# Mutations in a minibinder against cob(I)yrinic acid a,c-diamide adenosyltransferase

The target is cob(I)yrinic acid a,c-diamide adenosyltransferase from Ruminococcus.

Target sequence: MMRELLEKEAFGMVEIYYGEANGKTRLCTGTAIRAALKKKNVLMVSFGEDYDDYSGLFEIAPHITRLMLPANAGVREYFDHAARIAMTFRYSVLILDGVFDSVEKQQLSISEVDEFLSNAPDSLEIICTGEKVQERFLKIADEIVELRKG

Starting binder sequence: GREDFLEIIVTNPRLGIEMVIEIYKDLSGEPKLPVSATLFIFSDPSEEEDEAFLEKASNVKEFMTEFAKEEVLN

The predicted pose of the binder on its target:
């Protein structure tokens, strides 16, 4: 109860970007840049192969930390590593770009991701993305952005 | 043929607020302006909650309009 009240009034917000249309990674980049311009620290975790060119970001680069999947690590171990870093309270924003695609590929379970989102710091704004999203996550999300193809 | 088109639905379920944004590109590849944005309110949010949602939705609209200039949407 107390935890739920704090999440309702604090930064501990879960946002979802999903859908068949392109643009989810670019929207994540935009969100990271806007947060960094406000001097918030962002942890950006990529589960896919996409990466953005940061060549214009040096004015905000100290605020954005990016993780990429190591060549010899499983996705579950990578997720666990990112989760541990997120729990350090250094960051105001966590982006898990492509995490729902990893769930769809059975590289992560629904329960692993759900447990993390349910126990994450109330101060952490969390953005999760994928082409398809499992119903459980739609039920817990505070904000949802769906990108549909025409 | 079918026009290049993106529909974006921004929703805050707890507040009962939703914005539907539609971006069409003309034959030159430029987004048609003005971009359609329709707000649906299913509850009675506070002025502060309403303003916070609208700021988020406006940022999504602006960013995806710029994205549309560079990418094929379909």
């Amino acid at each position: 109860m107390m935890r739920e009240l704090l999440e309702k009034e604090a930064f501990g917000m879960v946002e979802i970007y999903y859908g068949e249309a392109n643009g989810k990674t670019r929207l994540c980049t935009g969100t990271a840049i806007r947060a960094a311009l406000k001097k918030k620290n962002v942890l950006m975790v990529s589960f896919g192969e996409d990466y953005d060119d940061y060549s214009g970001l040096f004015e905000i680069a100290p605020h954005i930390t990016r993780l990429m999947l190591p060549a010899n690590a499983g996705v579950r171990e990578y997720f666990d590593h990112a989760a541990r870093i997120a729990m350090t309270f250094r960051y105001s924003v966590l982006i898990l770009d492509g995490v729902f695609d990893s769930v769809e590929k059975q590289q992560l379970s629904i329960s692993e991701v759900d447990e993390f989102l349910s126990n994450a710091p109330d101060s952490l704004e969390i953005i999760c993305t994928g082409e398809k999203v499992q119903e459980r996550f739609l039920k817990i999300a505070d904000e949802i952005v769906e990108l549909r193809k025409g | 043929g079918r026009e290049d088109f993106l529909e974006i639905i921004v929703t805050n379920p707890r507040l009962g607020i939703e914005m539907v944004i539609e971006i069409y590109k003309d034959l030159s590849g430029e987004p048609k302006l003005p971009v359609s944005a329709t707000l649906f309110i299913f509850s009675d949010p506070s002025e502060e909650e309403d303003e916070a949602f609208l700021e988020k939705a406006s940022n999504v609209k602006e960013f995806m309009t710029e994205f549309a200039k560079e990418e094929v949407l379909n």

All structures and binding effects described here are predicted by computation, and none is measured experimentally.

## The paired strands and the helix contact

The first design mutates binder Glu7 to Phe. Glu7 lies in the binder's first strand, where it pairs with the backbone of target Arg148, rests against that residue and forms a salt bridge with it. The mutation is predicted to be strongly deleterious. Phe7 keeps the backbone hydrogen bond but contacts target Gly150 instead, and binder Glu62 gains a salt bridge to target Arg34. Losing the charge pair with Arg148 is the likely cost. The starting sequence remains the parent, the best design so far and the basis for comparison.

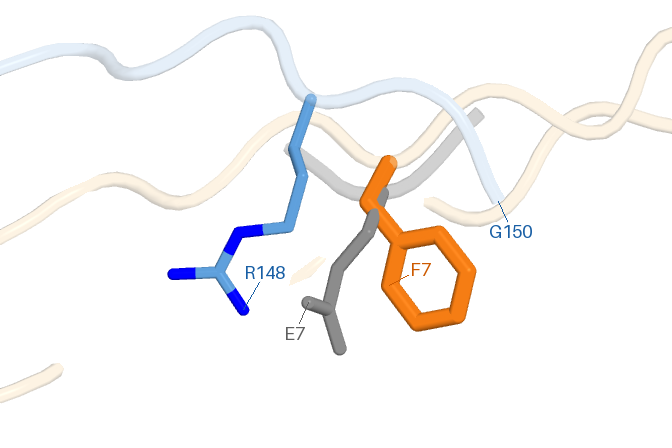
Binder Glu7 to Phe beside target Arg148 and Gly150, with the old side chain in gray, the new one in orange and target residues in blue. Here and below, any dashes link polar atoms that lie close in one sampled model; the text counts only contacts that most of the models share.

In the binder's first helix, Phe63 to Ile replaces a ring that lies against target helix residues Arg26, Leu27 and Gly30. This change is predicted to be beneficial, and the design becomes the parent. Ile63 keeps those contacts and also reaches target Arg34, which forms a salt bridge with binder Glu62. A compact aliphatic side chain may fit this helical surface better than a ring.

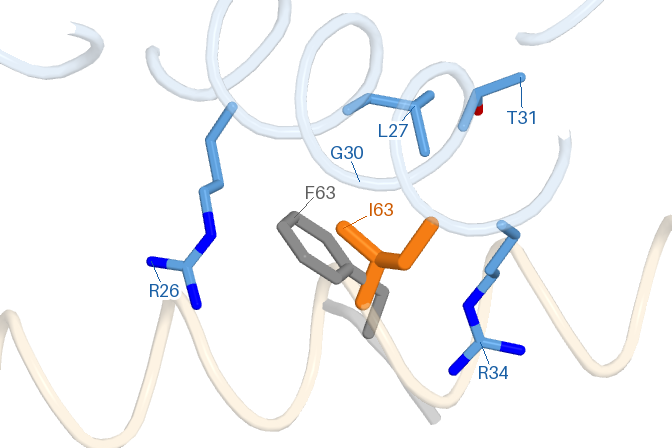
Binder Phe63 to Ile, with target Arg26, Leu27, Gly30, Thr31 and Arg34.

Binder Ile8 to Met alters a strand residue that, in this parent, only grazes target Val145, Glu146 and Leu147. The predicted effect is deleterious, so Ile8 stays. Met8 makes firmer contact with Val145, so contacts alone do not explain the result. Flexible methionine may support the strand less well than β-branched isoleucine.

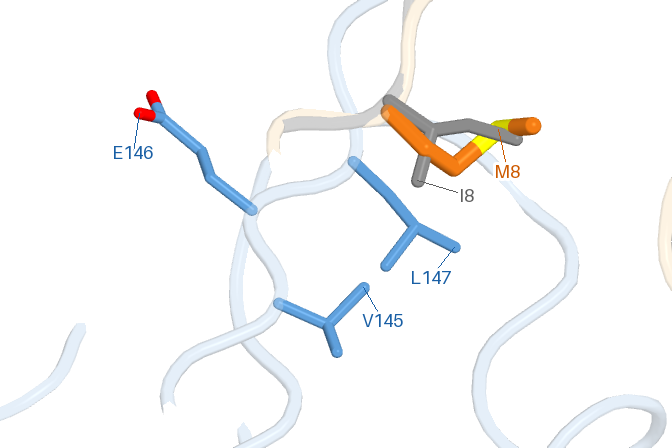
Binder Ile8 to Met, with target Val145, Glu146 and Leu147.

The next design combines Ile63 to Tyr with Glu70 to Gln in the binder helix. Ile63 touches target Arg26, Leu27, Gly30 and Arg34, while Glu70 forms a salt bridge with Arg26. The pair is predicted to be deleterious and is not kept. Tyr63 hydrogen-bonds to Arg34 and the Gly30 backbone, but its packing narrows to Leu27 and Gly30. Gln70 offers Arg26 a hydrogen bond in place of the charge pair. Either the bulkier ring or the lost charge could be responsible.

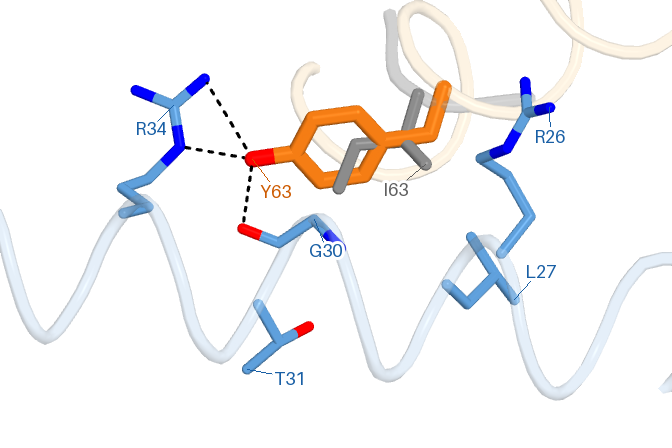
Binder Ile63 to Tyr, with target Arg26, Leu27, Gly30, Thr31 and Arg34.

Binder Ile9 to Gln and Glu62 to Tyr change the strand and helix together. Ile9 pairs with the backbone of target Glu146 and leans on target Arg148, and Glu62 forms a salt bridge with target Arg34. This combination is predicted to be strongly deleterious, and the parent is unchanged. Gln9 keeps the backbone pairing and hydrogen-bonds to Arg148, but Tyr62 has no stable partner on the target, and binder Ile63 loses contact with Arg34. Reduced packing at either arginine, or the missing salt bridge, may contribute.

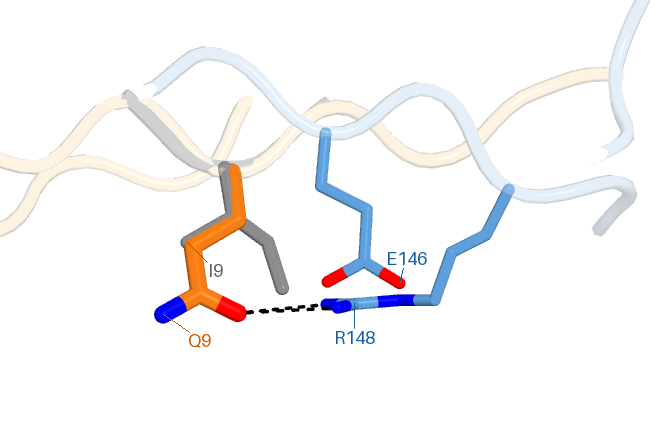
Binder Ile9 to Gln, with target Glu146 and Arg148.

## The target's C-terminal segment and the surface around Arg26

Binder Phe5 to His falls near the start of the strand, where Phe5 makes a backbone hydrogen bond with the target's terminal Gly150. The mutation is predicted to be beneficial and is carried forward. His5 retains the bond and settles against Gly150, while binder Arg14 gains a salt bridge to target Asp142 beyond the strand's other end. A more polar side chain may suit the target's chain terminus.

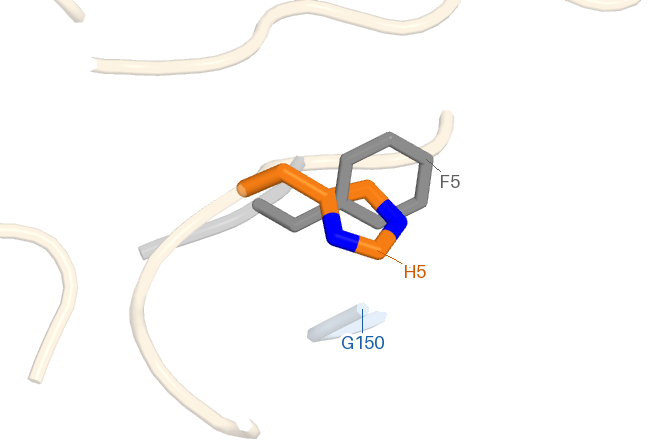
Binder Phe5 to His, with target Gly150.

Further along the strand, binder Val10 to Ile enlarges a side chain that rests on target Val145. The prediction is neutral, and Val10 is retained. Ile10 still meets Val145, but binder Val60 no longer does, suggesting that the added methyl group merely redistributes the packing.

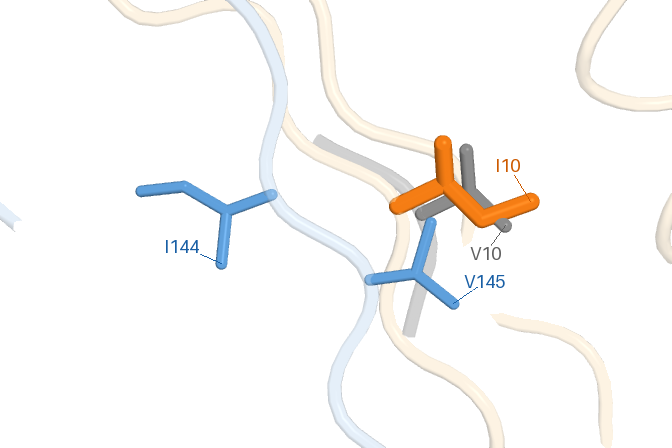
Binder Val10 to Ile, with target Ile144 and Val145.

Binder Phe67 to Tyr adds a hydroxyl to a helix residue whose ring covers target Asn22, Gly23 and Arg26. This design is predicted to be neutral and does not replace the parent. Tyr67 covers the same residues, so the shared ring probably matters more than the hydroxyl. Elsewhere, binder Ile8 loses contact with target Leu147, and binder Arg14 loses its salt bridge to target Asp142.

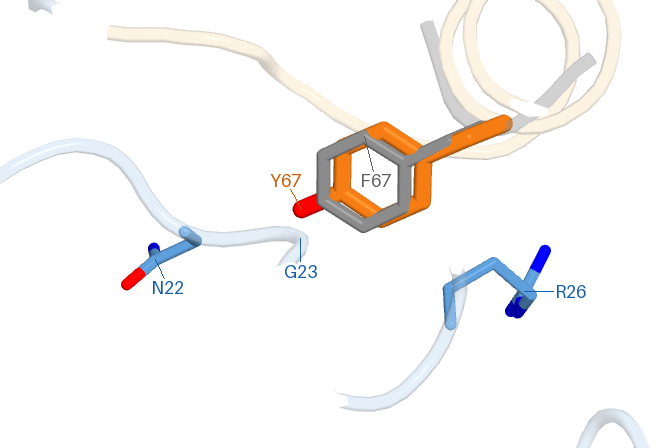
Binder Phe67 to Tyr, with target Asn22, Gly23 and Arg26.

Binder Asn12 to Asp changes a strand residue that lies against target Glu143. A strongly deleterious effect is predicted, and Asn12 stays. Asp12 places a negative charge close to that of Glu143. Because asparagine and aspartate are nearly the same size, electrostatic repulsion is the likely cause.

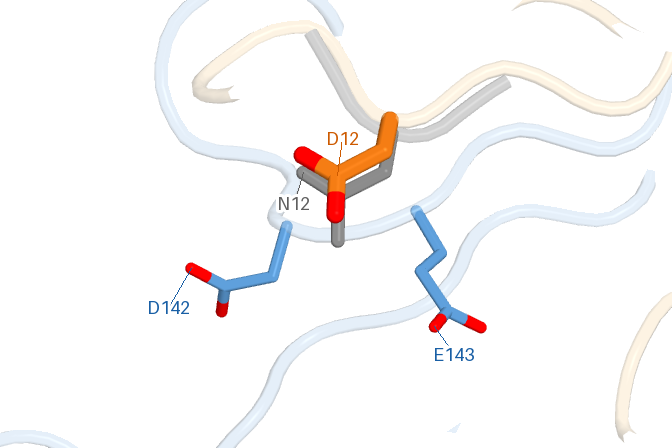
Binder Asn12 to Asp, with target Asp142 and Glu143.

Binder Ile8 to Thr revisits a strand position that, in the current parent, contacts target Leu147. It is predicted to be strongly deleterious and is discarded. Thr8 only skims target Val145, Glu146 and Leu147. Binder Met64 also loses contact with target Gly23, although binder Phe53 gains contact with target Glu143. Threonine is β-branched but smaller and polar; taken with the methionine result, this suggests that the position needs both branching and hydrophobic bulk.

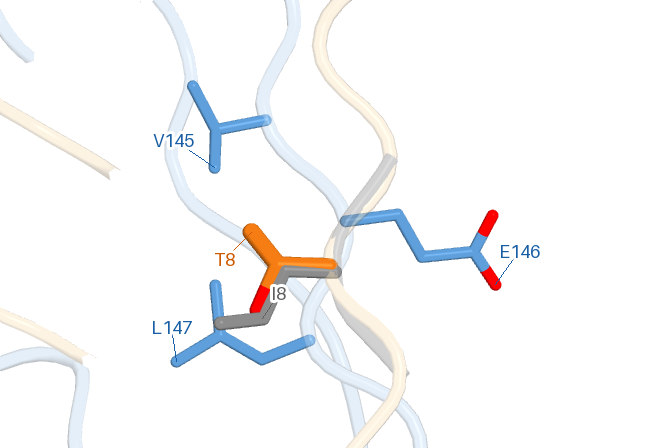
Binder Ile8 to Thr, with target Val145, Glu146 and Leu147.

Binder Ile9 to Val shortens the neighboring residue, whose steady contact in this parent is its backbone hydrogen bond to target Glu146. The change is predicted to be neutral, so Ile9 remains. Val9 preserves the bond, and both it and binder Glu7 come to rest against target Arg148. A smaller β-branched hydrophobic residue appears sufficient here.

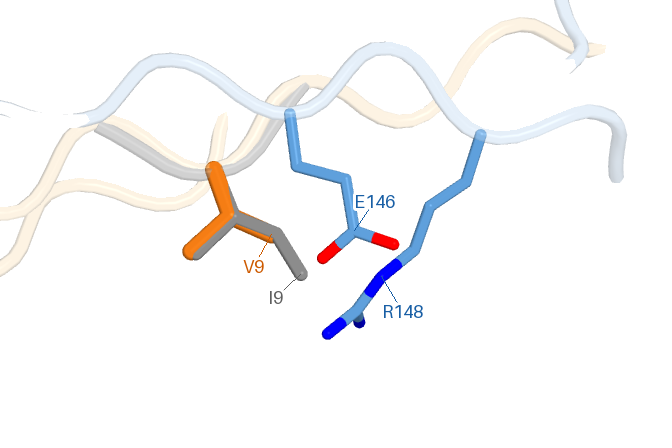
Binder Ile9 to Val, with target Glu146 and Arg148.

Another design pairs binder His5 to Phe with Phe67 to Asp. His5 touches target Gly150 and bonds to its backbone, while Phe67 covers target Asn22, Gly23 and Arg26. Together they are predicted to be strongly deleterious, and neither mutation is kept. Phe5 preserves the Gly150 contacts. Asp67 touches only Arg26, forming a salt bridge, while binder Ile63 and Glu70 lose their interactions with that arginine and binder Ile8 parts from target Leu147. The reversion undoes an earlier gain, but removing the ring at position 67 and competing with Glu70 plausibly add to the cost.

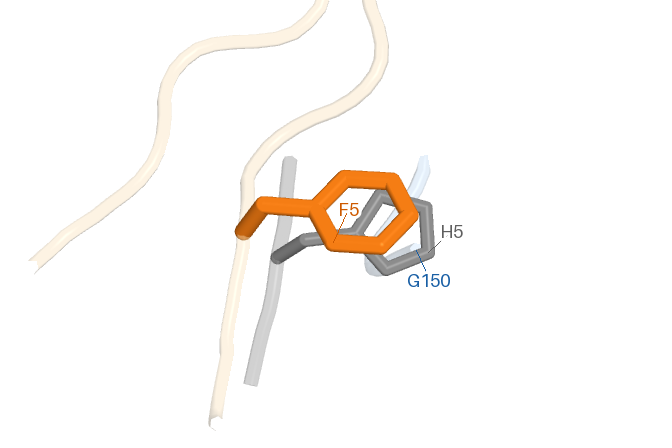
Binder His5 to Phe, with target Gly150.

## The strand ends and the flanking loop and helix

Binder Pro13 to Tyr lies in the loop after the strand, where proline makes only glancing contact with target Ala141, Asp142 and Ile144. The mutation is predicted to be neutral and is not adopted. Tyr13 lies against Ile144, while binder Ile8 loses contact with target Leu147; the gain and loss may offset each other.

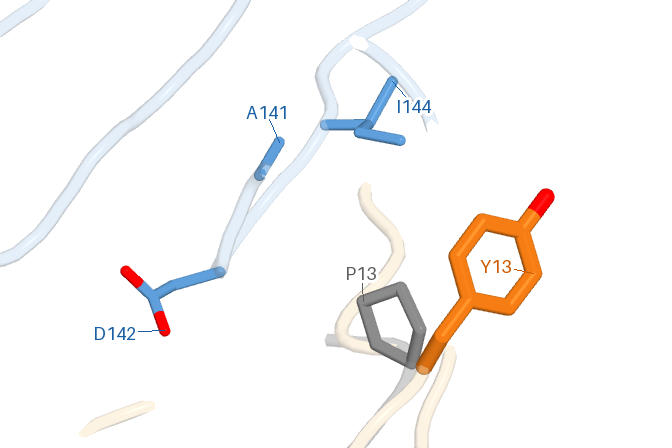
Binder Pro13 to Tyr, with target Ala141, Asp142 and Ile144.

Binder Arg14 to Lys, in the loop, accompanies Glu62 to Asp, in the helix. The original residues form salt bridges with target Asp142 and Arg34, respectively. The predicted outcome is neutral, leaving the parent in place. Lys14 maintains its salt bridge, whereas the shorter Asp62 scarcely reaches Arg34. The bridge from position 62 therefore seems dispensable, unless Lys14 compensates for it.

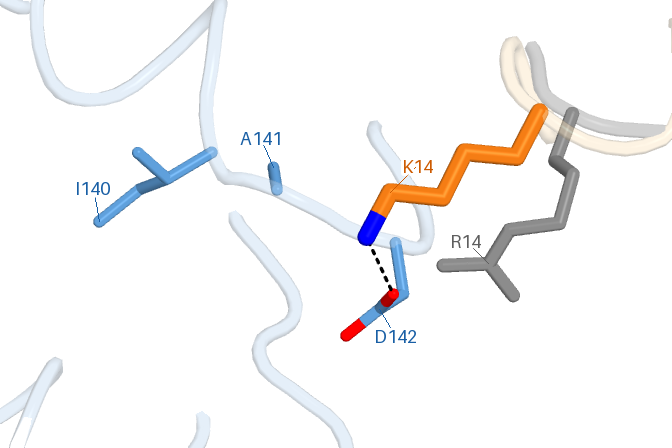
Binder Arg14 to Lys, with target Ile140, Ala141 and Asp142.

Binder His5 to Gln replaces the strand residue that sits against target Gly150 and pairs with its backbone. This is predicted to be neutral, and His5 is retained. Gln5 reproduces both interactions, though binder Ile8 loses contact with target Leu147. The position apparently does not require a ring.

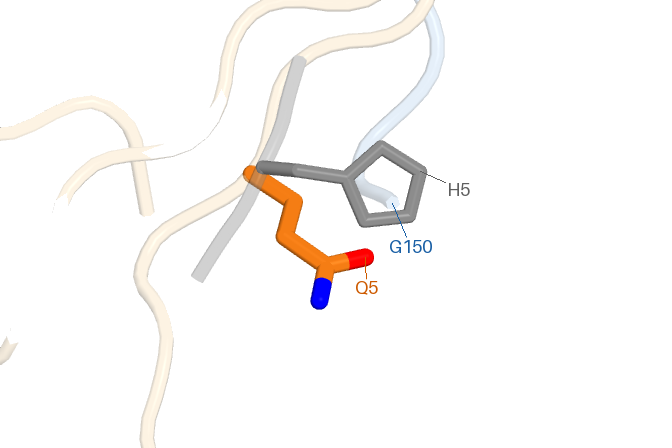
Binder His5 to Gln, with target Gly150.

Binder Asp4 to Leu, in the strand, is combined with Asp50 to Ile, in the helix. Neither aspartate has a persistent contact with the target. The design is predicted to be beneficial and becomes the parent. Leu4 now lies against target Gly150 in place of binder His5, Ile50 makes no stable target contact, and binder Arg14 loses its salt bridge to target Asp142. The new packing may help, as may reducing the binder's negative charge opposite an acidic target strand, but neither mutation is tested alone.

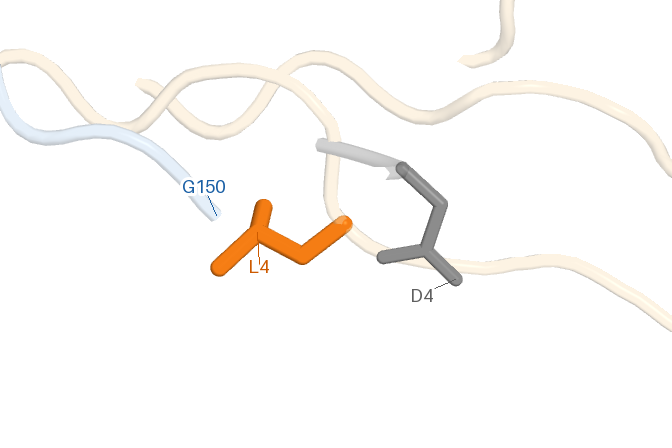
Binder Asp4 to Leu, with target Gly150 and the old binder superimposed on the new pose.

Binder Thr11 to His and Phe53 to His are made together. Thr11, in the strand, pairs with the backbone of target Ile144, and Phe53, in the helix, brushes target Glu143. Their joint effect is predicted to be neutral, and neither is carried forward. Each histidine repeats its predecessor's contact, and binder Asn12 gains a hydrogen bond to Glu143. The tolerance probably reflects how little either side chain engages the target.

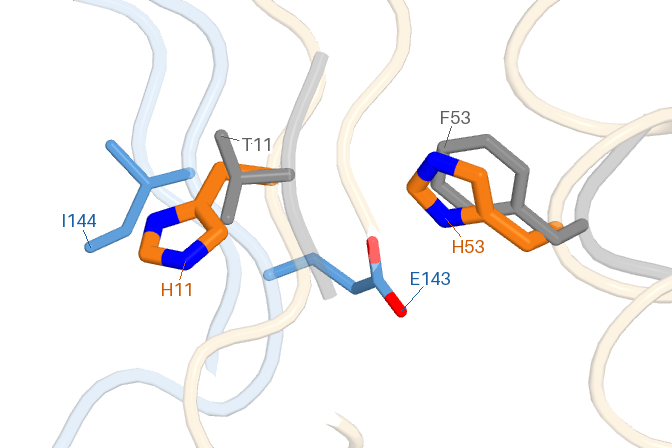
Binder Thr11 to His and Phe53 to His, with target Glu143 and Ile144.

Binder His5 to Tyr changes a residue that now meets target Gly150 only through a backbone hydrogen bond. The mutation is predicted to be neutral, so His5 stays. Tyr5 keeps that bond. Like histidine and glutamine, tyrosine has a polar group that phenylalanine lacks, although the adjacent Leu4 may also make this side chain less important.

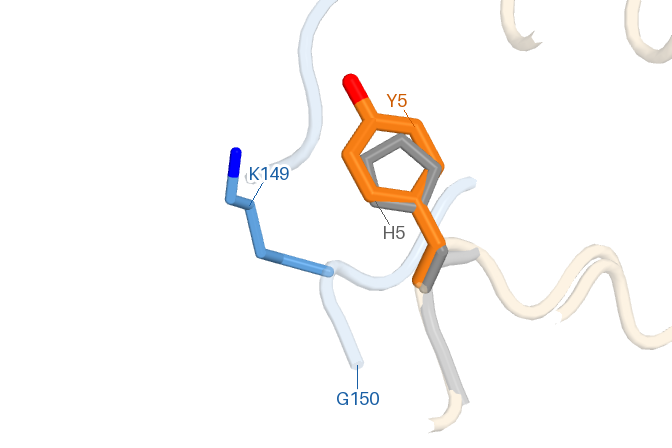
Binder His5 to Tyr, with target Lys149 and Gly150.

## The interface as a whole

The best design carries Asp4 to Leu, Phe5 to His, Asp50 to Ile and Phe63 to Ile. Relative to the starting binder, this set is predicted to be strongly beneficial, and the interface is modelled with confidence.

Final binder sequence: GRELHLEIIVTNPRLGIEMVIEIYKDLSGEPKLPVSATLFIFSDPSEEEIEAFLEKASNVKEIMTEFAKEEVLN

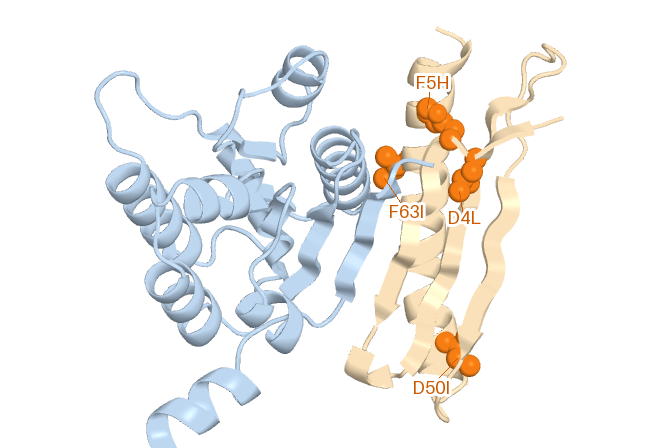
The final complex, with the target in pale blue, the binder in pale orange and side chains that differ from the start as orange spheres.

The predictions favor a binder strand whose positions 5, 7, 9 and 11 pair with the backbone of target Gly150, Arg148, Glu146 and Ile144. Along it, they favor glutamate at position 7 for target Arg148, isoleucine at 8 for target Leu147, and uncharged asparagine at 12 beside target Glu143. Positions 9 and 10 accept either valine or isoleucine, and position 5 accepts histidine, glutamine or tyrosine. Leu4 and Ile50 are supported only as a pair.

On the binder helix, the predictions favor isoleucine at position 63 against the target helix and an aromatic ring at 67 over target Asn22, Gly23 and Arg26. In the final model, binder Val60 and Met64 add hydrophobic contact around target Leu27. Polar contacts surround this patch: binder Lys56 meets target Glu15 and Glu125, binder Glu55 meets target Lys38, binder Asn59 and Glu62 meet target Arg34, and binder Glu70 meets target Arg26. None of these supporting residues is mutated on its own.

The predictions argue against an acidic residue at binder position 12, phenylalanine in place of Glu7, and methionine or threonine at position 8. Gln9 with Tyr62, Tyr63 with Gln70, and Phe5 with Asp67 are disfavored as combinations. Overall, they favor close hydrophobic packing bordered by complementary charges, and an added hydrogen bond or salt bridge does not by itself ensure a better design.